User: I have a 65-residue minibinder for an axonemal inner dynein arm light chain from Pancrustacea, possibly just one domain of that protein.

Target: MATERIIPSPNTLVKYDNPVLVSKHEAKPGPSGEDVGRRSTLTADVKRETEEILNTILPPKEWEEEGQMWRQAVSTTPATRLDVVNLQEQLDMRLQQRQARETGICPVRRELYTQCFDEIIRQVTINCAERGLLLLRVRDEMRMTIEAYQALYCSSVAF

Starting design: MSRREIDRELRRELSRAMMRIVRRVRRELKRERKKRGGGGDDDDDEEVDQIIIDIIARFFFKFFF

Structure prediction before any mutation:
């Protein structure tokens, strides 16, 4: 296991690539025209397009350490039907491991379901961007609905 | 109004919101499957869509109840 090069603390159901440095090294003098044309093959171009769509829907994490910018994007690894089934099983396993409450407000359950739904969005988007965009809108609506009702509950109880 | 009455009313409203979202998602996912045709991957997409619906329903129902 000494060759593990992925996230040092992978506590998420969402599949991420390893962090990469996006520092001023990429801000070198402008590229010459010839280098741009030799950067990719056709297979690499398709993967780049998928990566761009995915990064738009699930924006990469970015942070700064010691003057250097780091970026971590979600994986573009294609998913199968079995991956969705396995994800559901992993969700159930982590809910049990972290002793999430079966009912009621539970931060652990909210966290794990959020991660699960984001991973579903990742897998679906790779296969069909339109379905991924649909699920992204659903995720946002669910979040807003839950927050609105939770706010109403807290406000009503306070009086 | 008691805390019990407030809780019951909010749960009722959340349940209605959940049902609206689930029904809409089911309709839209089914429509997207039909746009891509009924052959080949349709069985896999239908199973994936059902899993998605189940997760959404579980999330809503258990998050506040």
């Amino acid at each position: 296991m000494a060759t593990e090069r992925i996230i040092p603390s992978p506590n998420t159901l969402v599949k991420y690539d390893n962090p990469v440095l996006v520092s001023k090294h990429e801000a070198k003098p402008g590229p010459s025209g010839e280098d741009v044309g030799r950067r990719s093959t056709l297979t690499a171009d398709v993967k780049r397009e998928t990566e761009e769509i995915l990064n738009t829907i699930l924006p990469p994490k970015e942070w700064e350490e010691e003057g250097q910018m780091w970026r971590q994007a979600v994986s573009t690894t294609p998913a199968t039907r079995l991956d969705v089934v396995n994800l559901q099983e992993q969700l159930d396993m982590r809910l049990q491991q972290r002793q999430a409450r079966e009912t009621g407000i539970c931060p652990v359950r909210r966290e794990l379901y959020t991660q699960c739904f984001d991973e579903i969005i990742r897998q679906v988007t790779i296969n069909c961007a339109e379905r991924g965009l649909l699920l992204l809108r659903v995720r946002d609506e669910m979040r807003m609905t839950i927050e609105a009702y939770q706010a109403l509950y807290c406000s009503s109880v306070a009086f | 109004m008691s805390r019990r009455e407030i809780d019951r009313e909010l749960r009722r409203e959340l349940s209605r919101a959940m049902m609206r979202i689930v029904r809409r998602v089911r309709r839209e996912l089914k429509r997207e499957r039909k746009k891509r045709g009924g052959g080949g991957d349709d069985d896999d997409d239908e199973e994936v869509d059902q899993i998605i619906i189940d997760i959404i329903a579980r999330f809503f129902f258990k998050f506040f109840f």

How does the binder sit?

Model: It lays two helices against a mostly helical site. Helix 1 runs past the target's Tyr153, Tyr149, Glu141, Leu134 and Glu130. Helix 2 presses hydrophobic side chains against the target's Tyr113, Phe117, Ile120, Met142 and Ile146. In what follows, residues numbered up to 65 are the binder's, and all higher numbers are the target's.

All structures and effects here come from computation, with no experimental measurement. Each step is compared with the incumbent, the best design so far.

User: The first step is Glu13 to Ile. The glutamate in helix 1 rests on Tyr149 and shares a backbone hydrogen bond with it. What happens?

Model: Predicted affinity decreases, so the starting design remains the incumbent. Isoleucine still touches Tyr149, but the hydrogen bond is gone, and greasy contact alone probably cannot replace it.

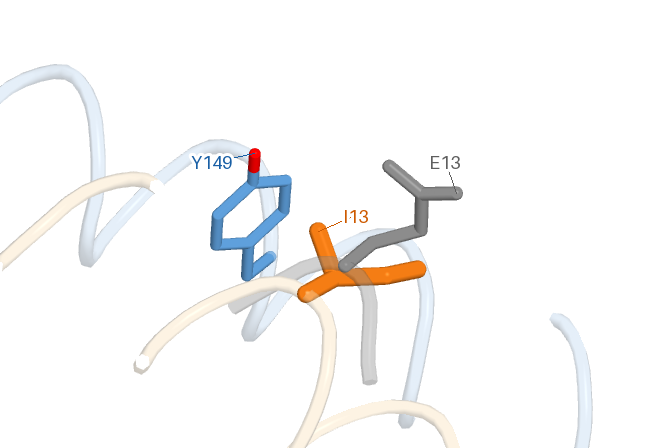
Glu13 to Ile beside Tyr149, with the old side chain gray, the new one orange and target residues blue. Throughout, dashed lines are the polar contacts of just the one model drawn; only those that persist from model to model count as bonds in the text.

User: What about Ile6 to Val with Leu10 to Val? Ile6 grazes Ser156, and Leu10 lies against Leu152 and Tyr153.

Model: The pair is predicted to be harmless, but is not kept. Val6 meets Tyr153 and Ser156, while Val10 holds Tyr153 and loses Leu152. The gains and losses may cancel.

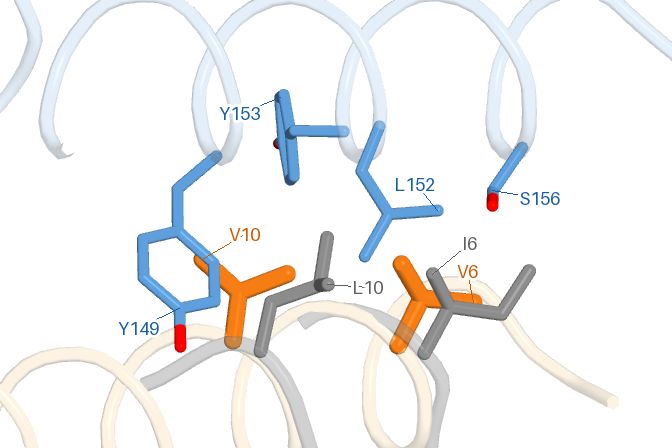
Leu10 to Val and Ile6 to Val near Tyr149, Leu152, Tyr153 and Ser156.

User: Next is Leu29 to Gln with Asp45 to Leu. Leu29 sits against Leu134, and Asp45, in helix 2, only brushes Arg131.

Model: Predicted affinity is far lower, and both changes are dropped. The variant has no reliable modelled placement, so its contacts are unknown. Losing a hydrophobic partner for Leu134 could matter, as could losing an acid near Arg131.

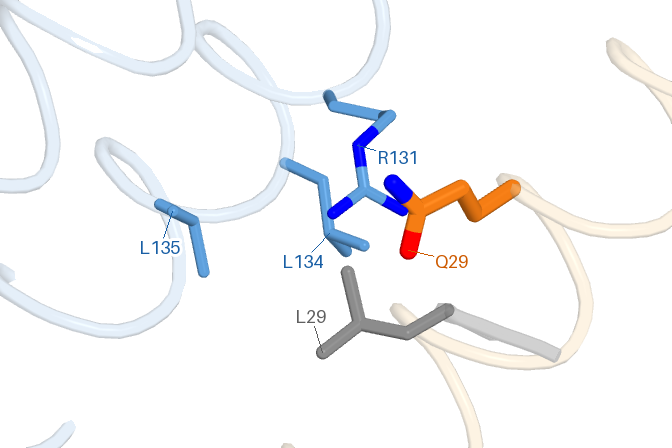
Leu29 to Gln, overlaid on the incumbent's pose, near Arg131, Leu134 and Leu135.

User: And Phe63 to Met? Near the end of helix 2, this ring touches Arg110 and Ile146, and the residue has a backbone hydrogen bond with Arg109.

Model: This is predicted to strengthen binding, and it becomes the incumbent. Met63 reaches Tyr113, Phe117, Met142 and Ile146, and the backbone bond shifts to Arg110. A flexible chain probably enters this hydrophobic pocket more easily than a rigid ring.

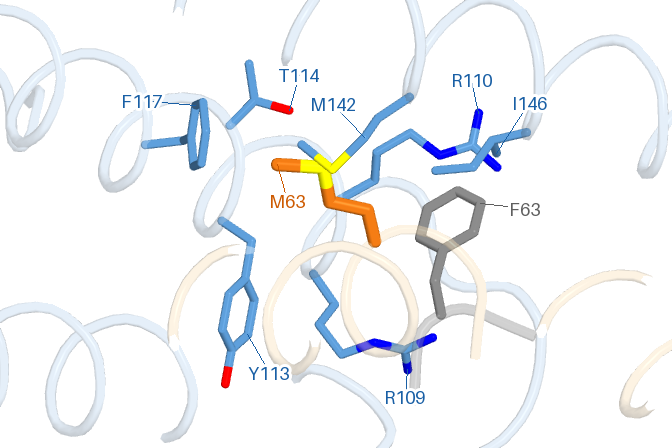
Phe63 to Met among Arg109, Arg110, Tyr113, Phe117, Met142 and Ile146.

User: Now take Asp7 to Ala with Phe64 to Gln. Asp7 currently hydrogen-bonds to Tyr153. Phe64 covers Ile146 and Gln150, with a backbone bond to Arg109.

Model: Predicted affinity decreases, and neither is retained. Ala7 hardly reaches Tyr153, and Gln64 only skims Gly104 and Arg109. The lost hydrogen bond, the lost hydrophobic cover or both could be responsible.

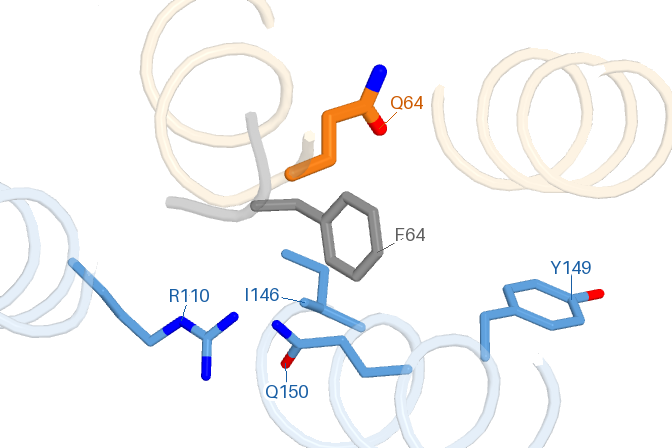
Phe64 to Gln near Arg110, Ile146, Tyr149 and Gln150.

User: How about Leu14 to Phe with Met18 to Val, in helix 1? Leu14 touches Tyr149, while Met18 has no lasting target contact.

Model: Predicted affinity increases, and both changes enter the incumbent. Phe14 spans Thr145, Ile146 and Tyr149, whereas Val18 stays off the target. The broader ring is a plausible reason, though an indirect contribution from valine cannot be excluded.

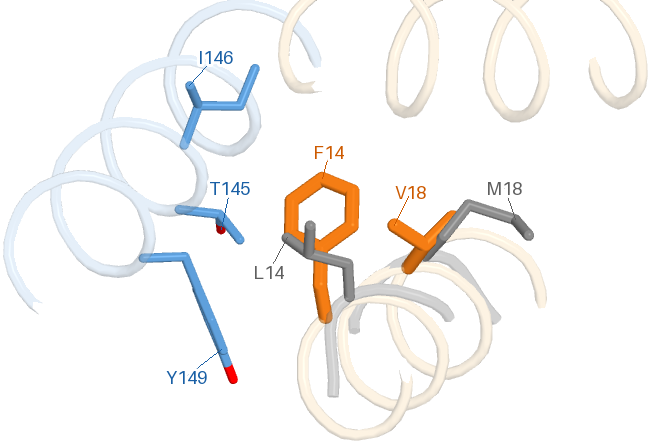
Leu14 to Phe and Met18 to Val, with Thr145, Ile146 and Tyr149.

User: Then comes Ala17 to Asp with Glu32 to Ile. Ala17 scarcely meets Thr145 and Tyr149. Glu32 forms a salt bridge with Arg131 but also lies against the negatively charged Glu130.

Model: Together they are predicted to be helpful, giving a new incumbent. Asp17 leans on Tyr149 and hydrogen-bonds to it. Ile32 rests against Glu130 and Arg131, and the binder's Asp45 picks up a salt bridge to that arginine. Both the added hydrogen bond and relief of charge repulsion may contribute.

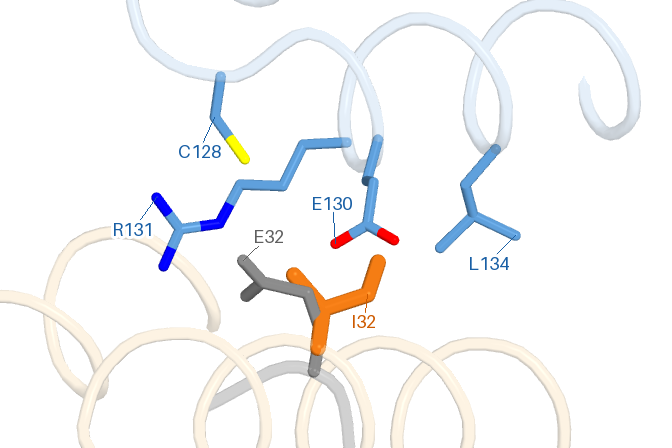
Glu32 to Ile beside Cys128, Glu130, Arg131 and Leu134.

User: What of Arg3 to Glu with Lys35 to Arg? Arg3 hydrogen-bonds to Tyr153, and Lys35 makes a salt bridge with Glu130.

Model: Predicted affinity is about the same, so the incumbent stands. The new residues preserve both interactions. A tyrosine hydroxyl can donate or accept a hydrogen bond, which may explain why reversing the charge at position 3 is tolerated.

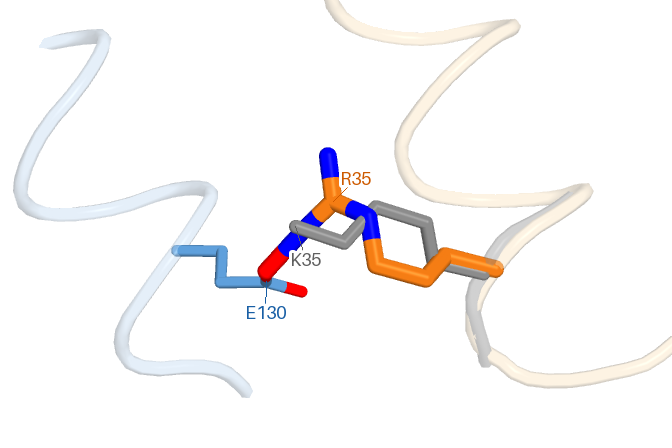
Lys35 to Arg opposite Glu130.

User: Consider Phe59 to Arg with Phe64 to Leu. Phe59 nestles among Tyr113, Cys116, Phe117 and Ile120. Phe64 now touches Ile105, Ile146, Tyr149 and Gln150.

Model: This step is predicted to weaken binding and is discarded. Of those partners, Arg59 keeps only Tyr113. Leu64 keeps Ile105 and Ile146 and adds a backbone bond to Arg109. Reduced hydrophobic contact is a likely cause, but this pair cannot show which position matters more.

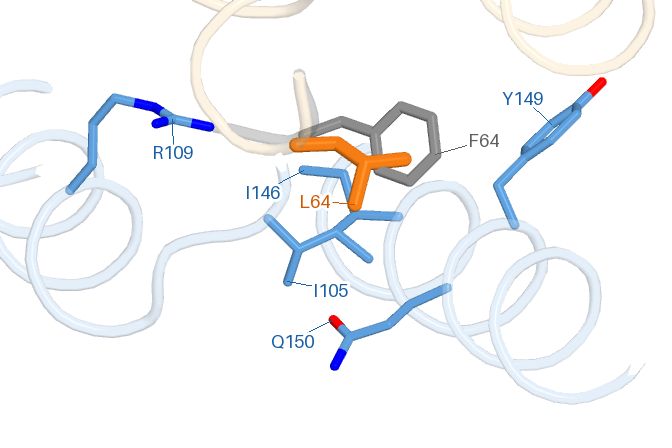
Phe64 to Leu among Ile105, Arg109, Ile146, Tyr149 and Gln150.

User: And Asp45 to Glu, where the aspartate has its salt bridge with Arg131?

Model: The change is predicted to be neutral and is not adopted. Glutamate forms the same bridge, so either length of acid seems to serve.

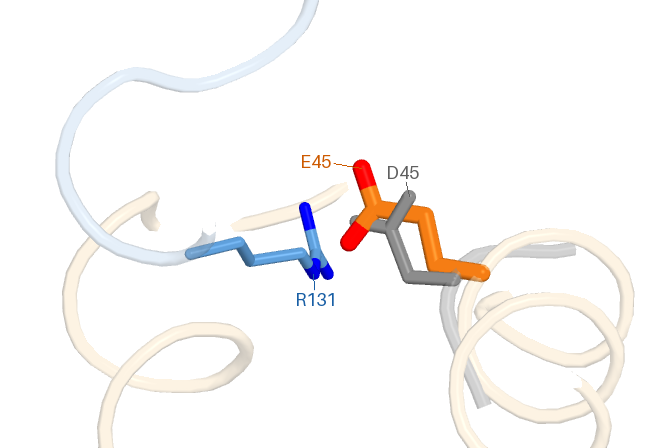
Asp45 to Glu beside Arg131.

User: What about Asp7 to Glu with Lys35 to Arg? Asp7 now only grazes Tyr153, and Lys35 pairs with Glu130.

Model: Predicted affinity hardly moves, and the incumbent stays. The longer Glu7 lies against Tyr153, and Arg35 maintains the salt bridge. The extra contact apparently adds little.

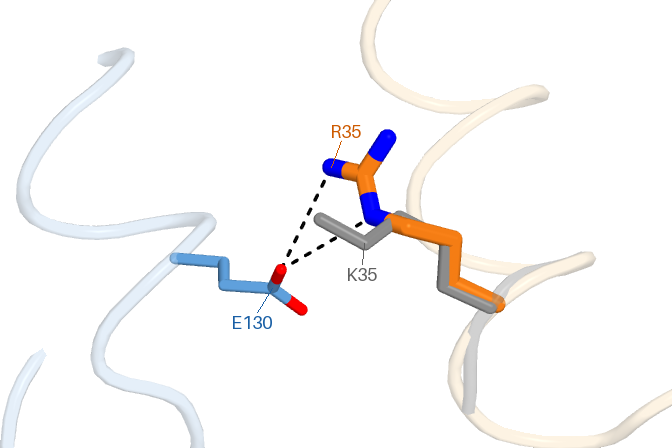
Lys35 to Arg facing Glu130.

User: Next is Leu29 to Glu with Ile56 to Met. Leu29 lies against Arg131 and Leu134, and Ile56 against Phe117, Leu135 and Val138.

Model: Predicted affinity decreases sharply, and the pair is rejected. Glu29 gains a salt bridge with Arg131 but leaves Leu134. Met56 retains Phe117 and Val138 but loses Leu135. Both polar replacements of Leu29 accompany large losses, suggesting that Leu134 needs a hydrophobic partner there, although neither is tested alone.

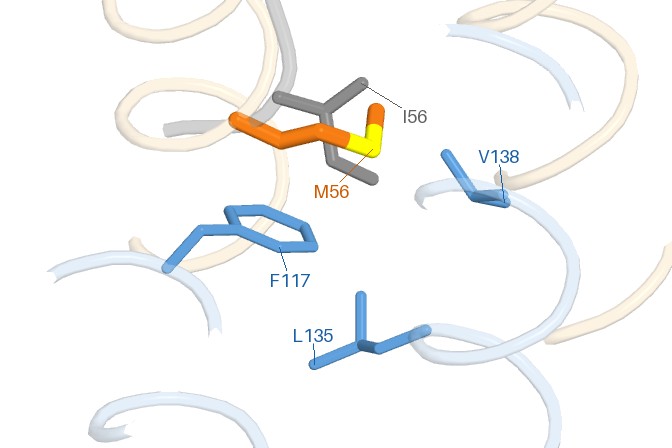
Ile56 to Met near Phe117, Leu135 and Val138.

User: What does Lys35 to Arg do by itself, given the lysine's bridge to Glu130?

Model: It leaves predicted affinity essentially unchanged, so lysine stays. Arginine makes the same bridge, suggesting that either positive side chain suits this spot.

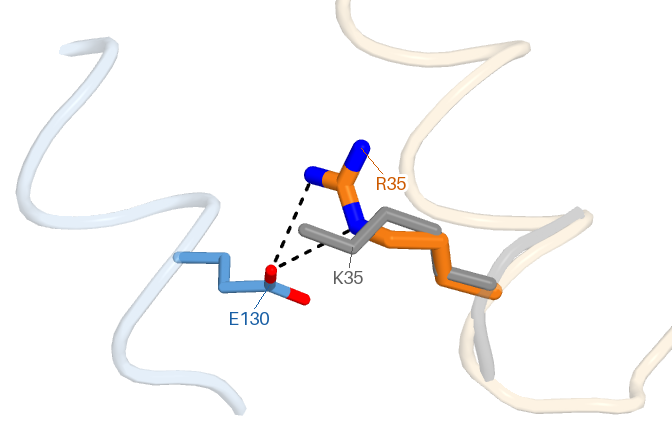
Lys35 to Arg next to Glu130.

User: How about Ile56 to Thr with Phe65 to Ile? Ile56 touches Phe117, Leu135 and Val138, and the terminal Phe65 rests on Gly104 in a target loop.

Model: The combination is predicted to be harmless, without displacing the incumbent. Thr56 trades those partners for Met142. Ile65 touches Gly104 and Ile105 and bonds backbone to backbone with Gly104. A gain at the tail might offset a loss at 56, or both positions may simply be tolerant.

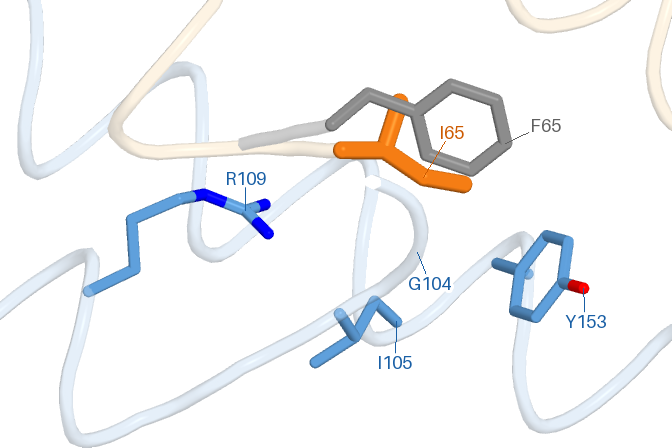
Phe65 to Ile near Gly104, Ile105, Arg109 and Tyr153.

User: Now take Phe60 to Leu with Phe64 to Leu. Phe60 contacts Met142 and Thr145, while Phe64 contacts Ile105, Ile146, Tyr149 and Gln150.

Model: Predicted affinity is about level, and the phenylalanines stay. Leu60 meets Met142 and Ile146. Leu64 meets Ile146 and Tyr149, with a backbone bond to Arg109. Hydrophobic bulk appears sufficient at these positions, even without rings.

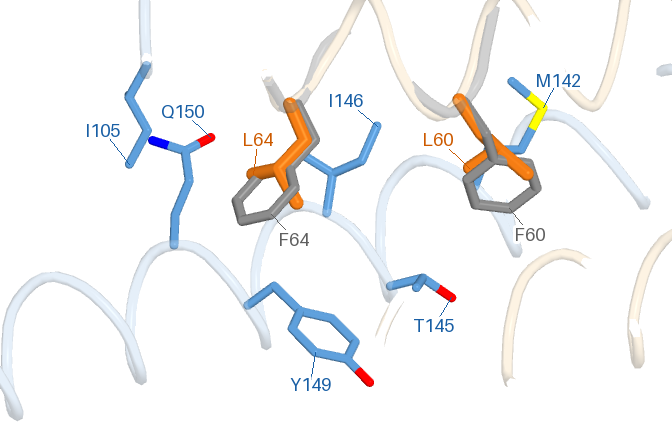
Phe64 to Leu and Phe60 to Leu, with Ile105, Met142, Thr145, Ile146, Tyr149 and Gln150.

User: And Phe59 to Arg alone, replacing the ring among Tyr113, Cys116, Phe117 and Ile120?

Model: Predicted affinity is lower, so Phe59 remains. Arg59 stays against Tyr113 and hydrogen-bonds to it and Gln88, but abandons Cys116, Phe117 and Ile120. Polar bonds evidently do not repay the loss of that hydrophobic patch. This change could also account for the earlier decline alongside Leu64.

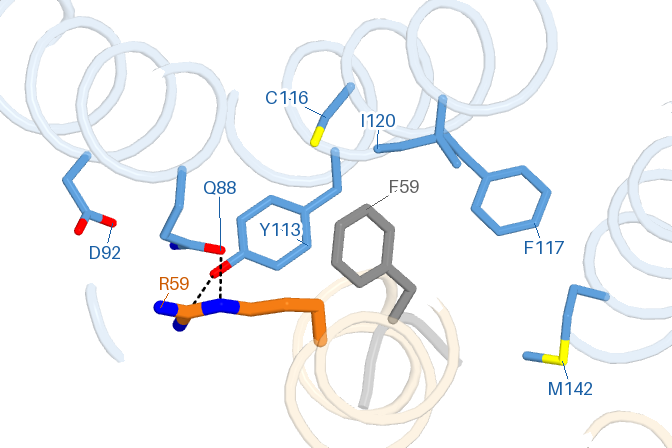
Phe59 to Arg near Gln88, Tyr113, Cys116, Phe117 and Ile120.

User: What about Ile6 to Thr with Val25 to Ala? Ile6 rests on Ser156, and Val25 only skims Leu134 and Val138.

Model: The pair is predicted to be neutral and is not carried forward. Thr6 just brushes Ser156, and Ala25 remains at the fringe of Leu134 and Val138. Neither original side chain seems to contribute much.

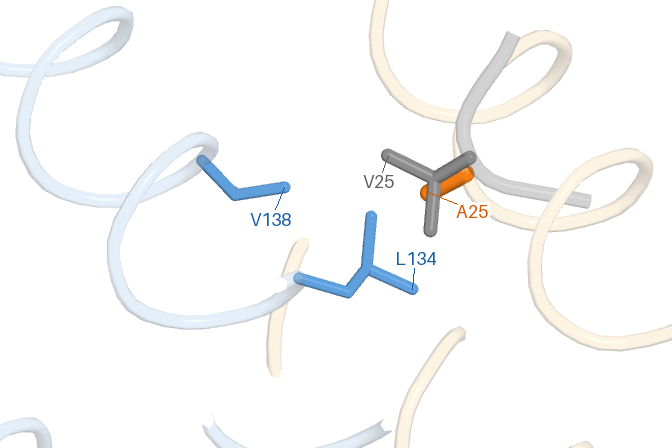
Val25 to Ala beside Leu134 and Val138.

User: Then there is Val25 to Thr with Lys62 to Arg. Val25 lightly touches Leu134 and Val138. Lys62 lies on Tyr113 and has a backbone bond with Arg109.

Model: Predicted affinity is much the same, and the incumbent holds. Thr25 sits more firmly against Leu134 and Val138. Arg62 keeps the lysine's contacts and hydrogen-bonds to the backbone of Glu102, but brings its charge close to Arg109. That repulsion may cancel the gains.

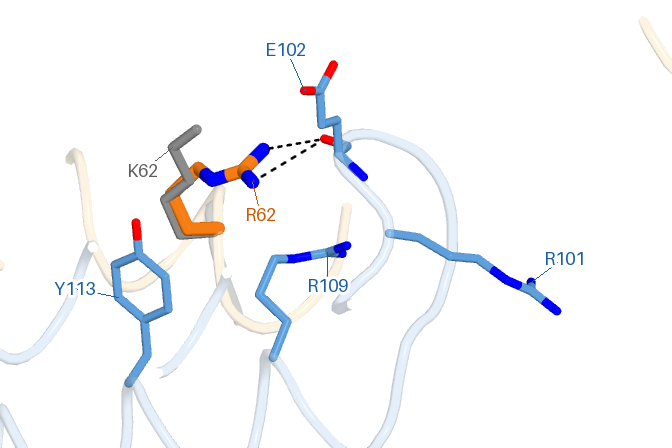
Lys62 to Arg near Arg101, Glu102, Arg109 and Tyr113.

User: Which design is best overall?

Model: The one carrying Phe63 to Met, Leu14 to Phe, Met18 to Val, Ala17 to Asp and Glu32 to Ile. Its predicted affinity is far higher than the starting design's, and its interface is modelled with confidence.

Final design: MSRREIDRELRREFSRDVMRIVRRVRRELKRIRKKRGGGGDDDDDEEVDQIIIDIIARFFFKMFF

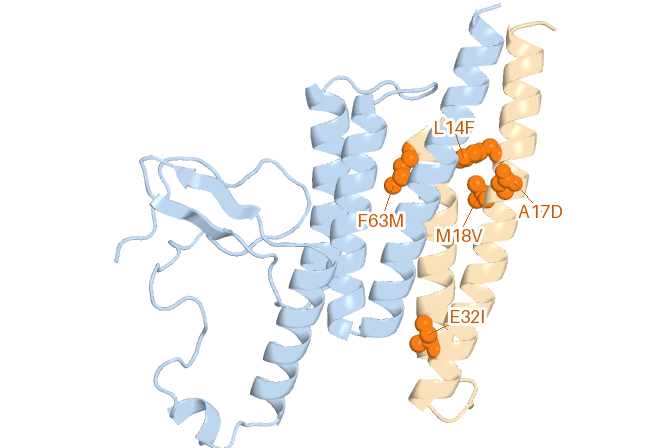
The whole final complex, with the target pale blue, the binder pale orange and side chains that differ from the start as orange spheres.

User: So what does this target want from a binder?

Model: The predictions favor a hydrophobic face on helix 2, with Phe59 against the target's Tyr113, Phe117 and Ile120, and flexible Met63 reaching toward Phe117, Met142 and Ile146. These have the clearest support, from single changes. Positions 60 and 64 accept phenylalanine or leucine.

On helix 1, they favor surrounding the target's Tyr149 with an aromatic ring at 14 and hydrogen-bonding acids at 13 and 17. Further along, they favor leucine at 29 against Leu134 and uncharged isoleucine at 32 beside Glu130. The evidence for 14, 17, 29 and 32 comes from paired changes. Lysine or arginine at 35 suits Glu130, and either acid at 45 suits Arg131, while positions 6 and 25 seem forgiving.

The predictions argue against isoleucine at 13, arginine at 59 and, less certainly, polar residues at 29 or 64. Above all, they discourage giving up well-fitted hydrophobic contact for a new hydrogen bond or salt bridge.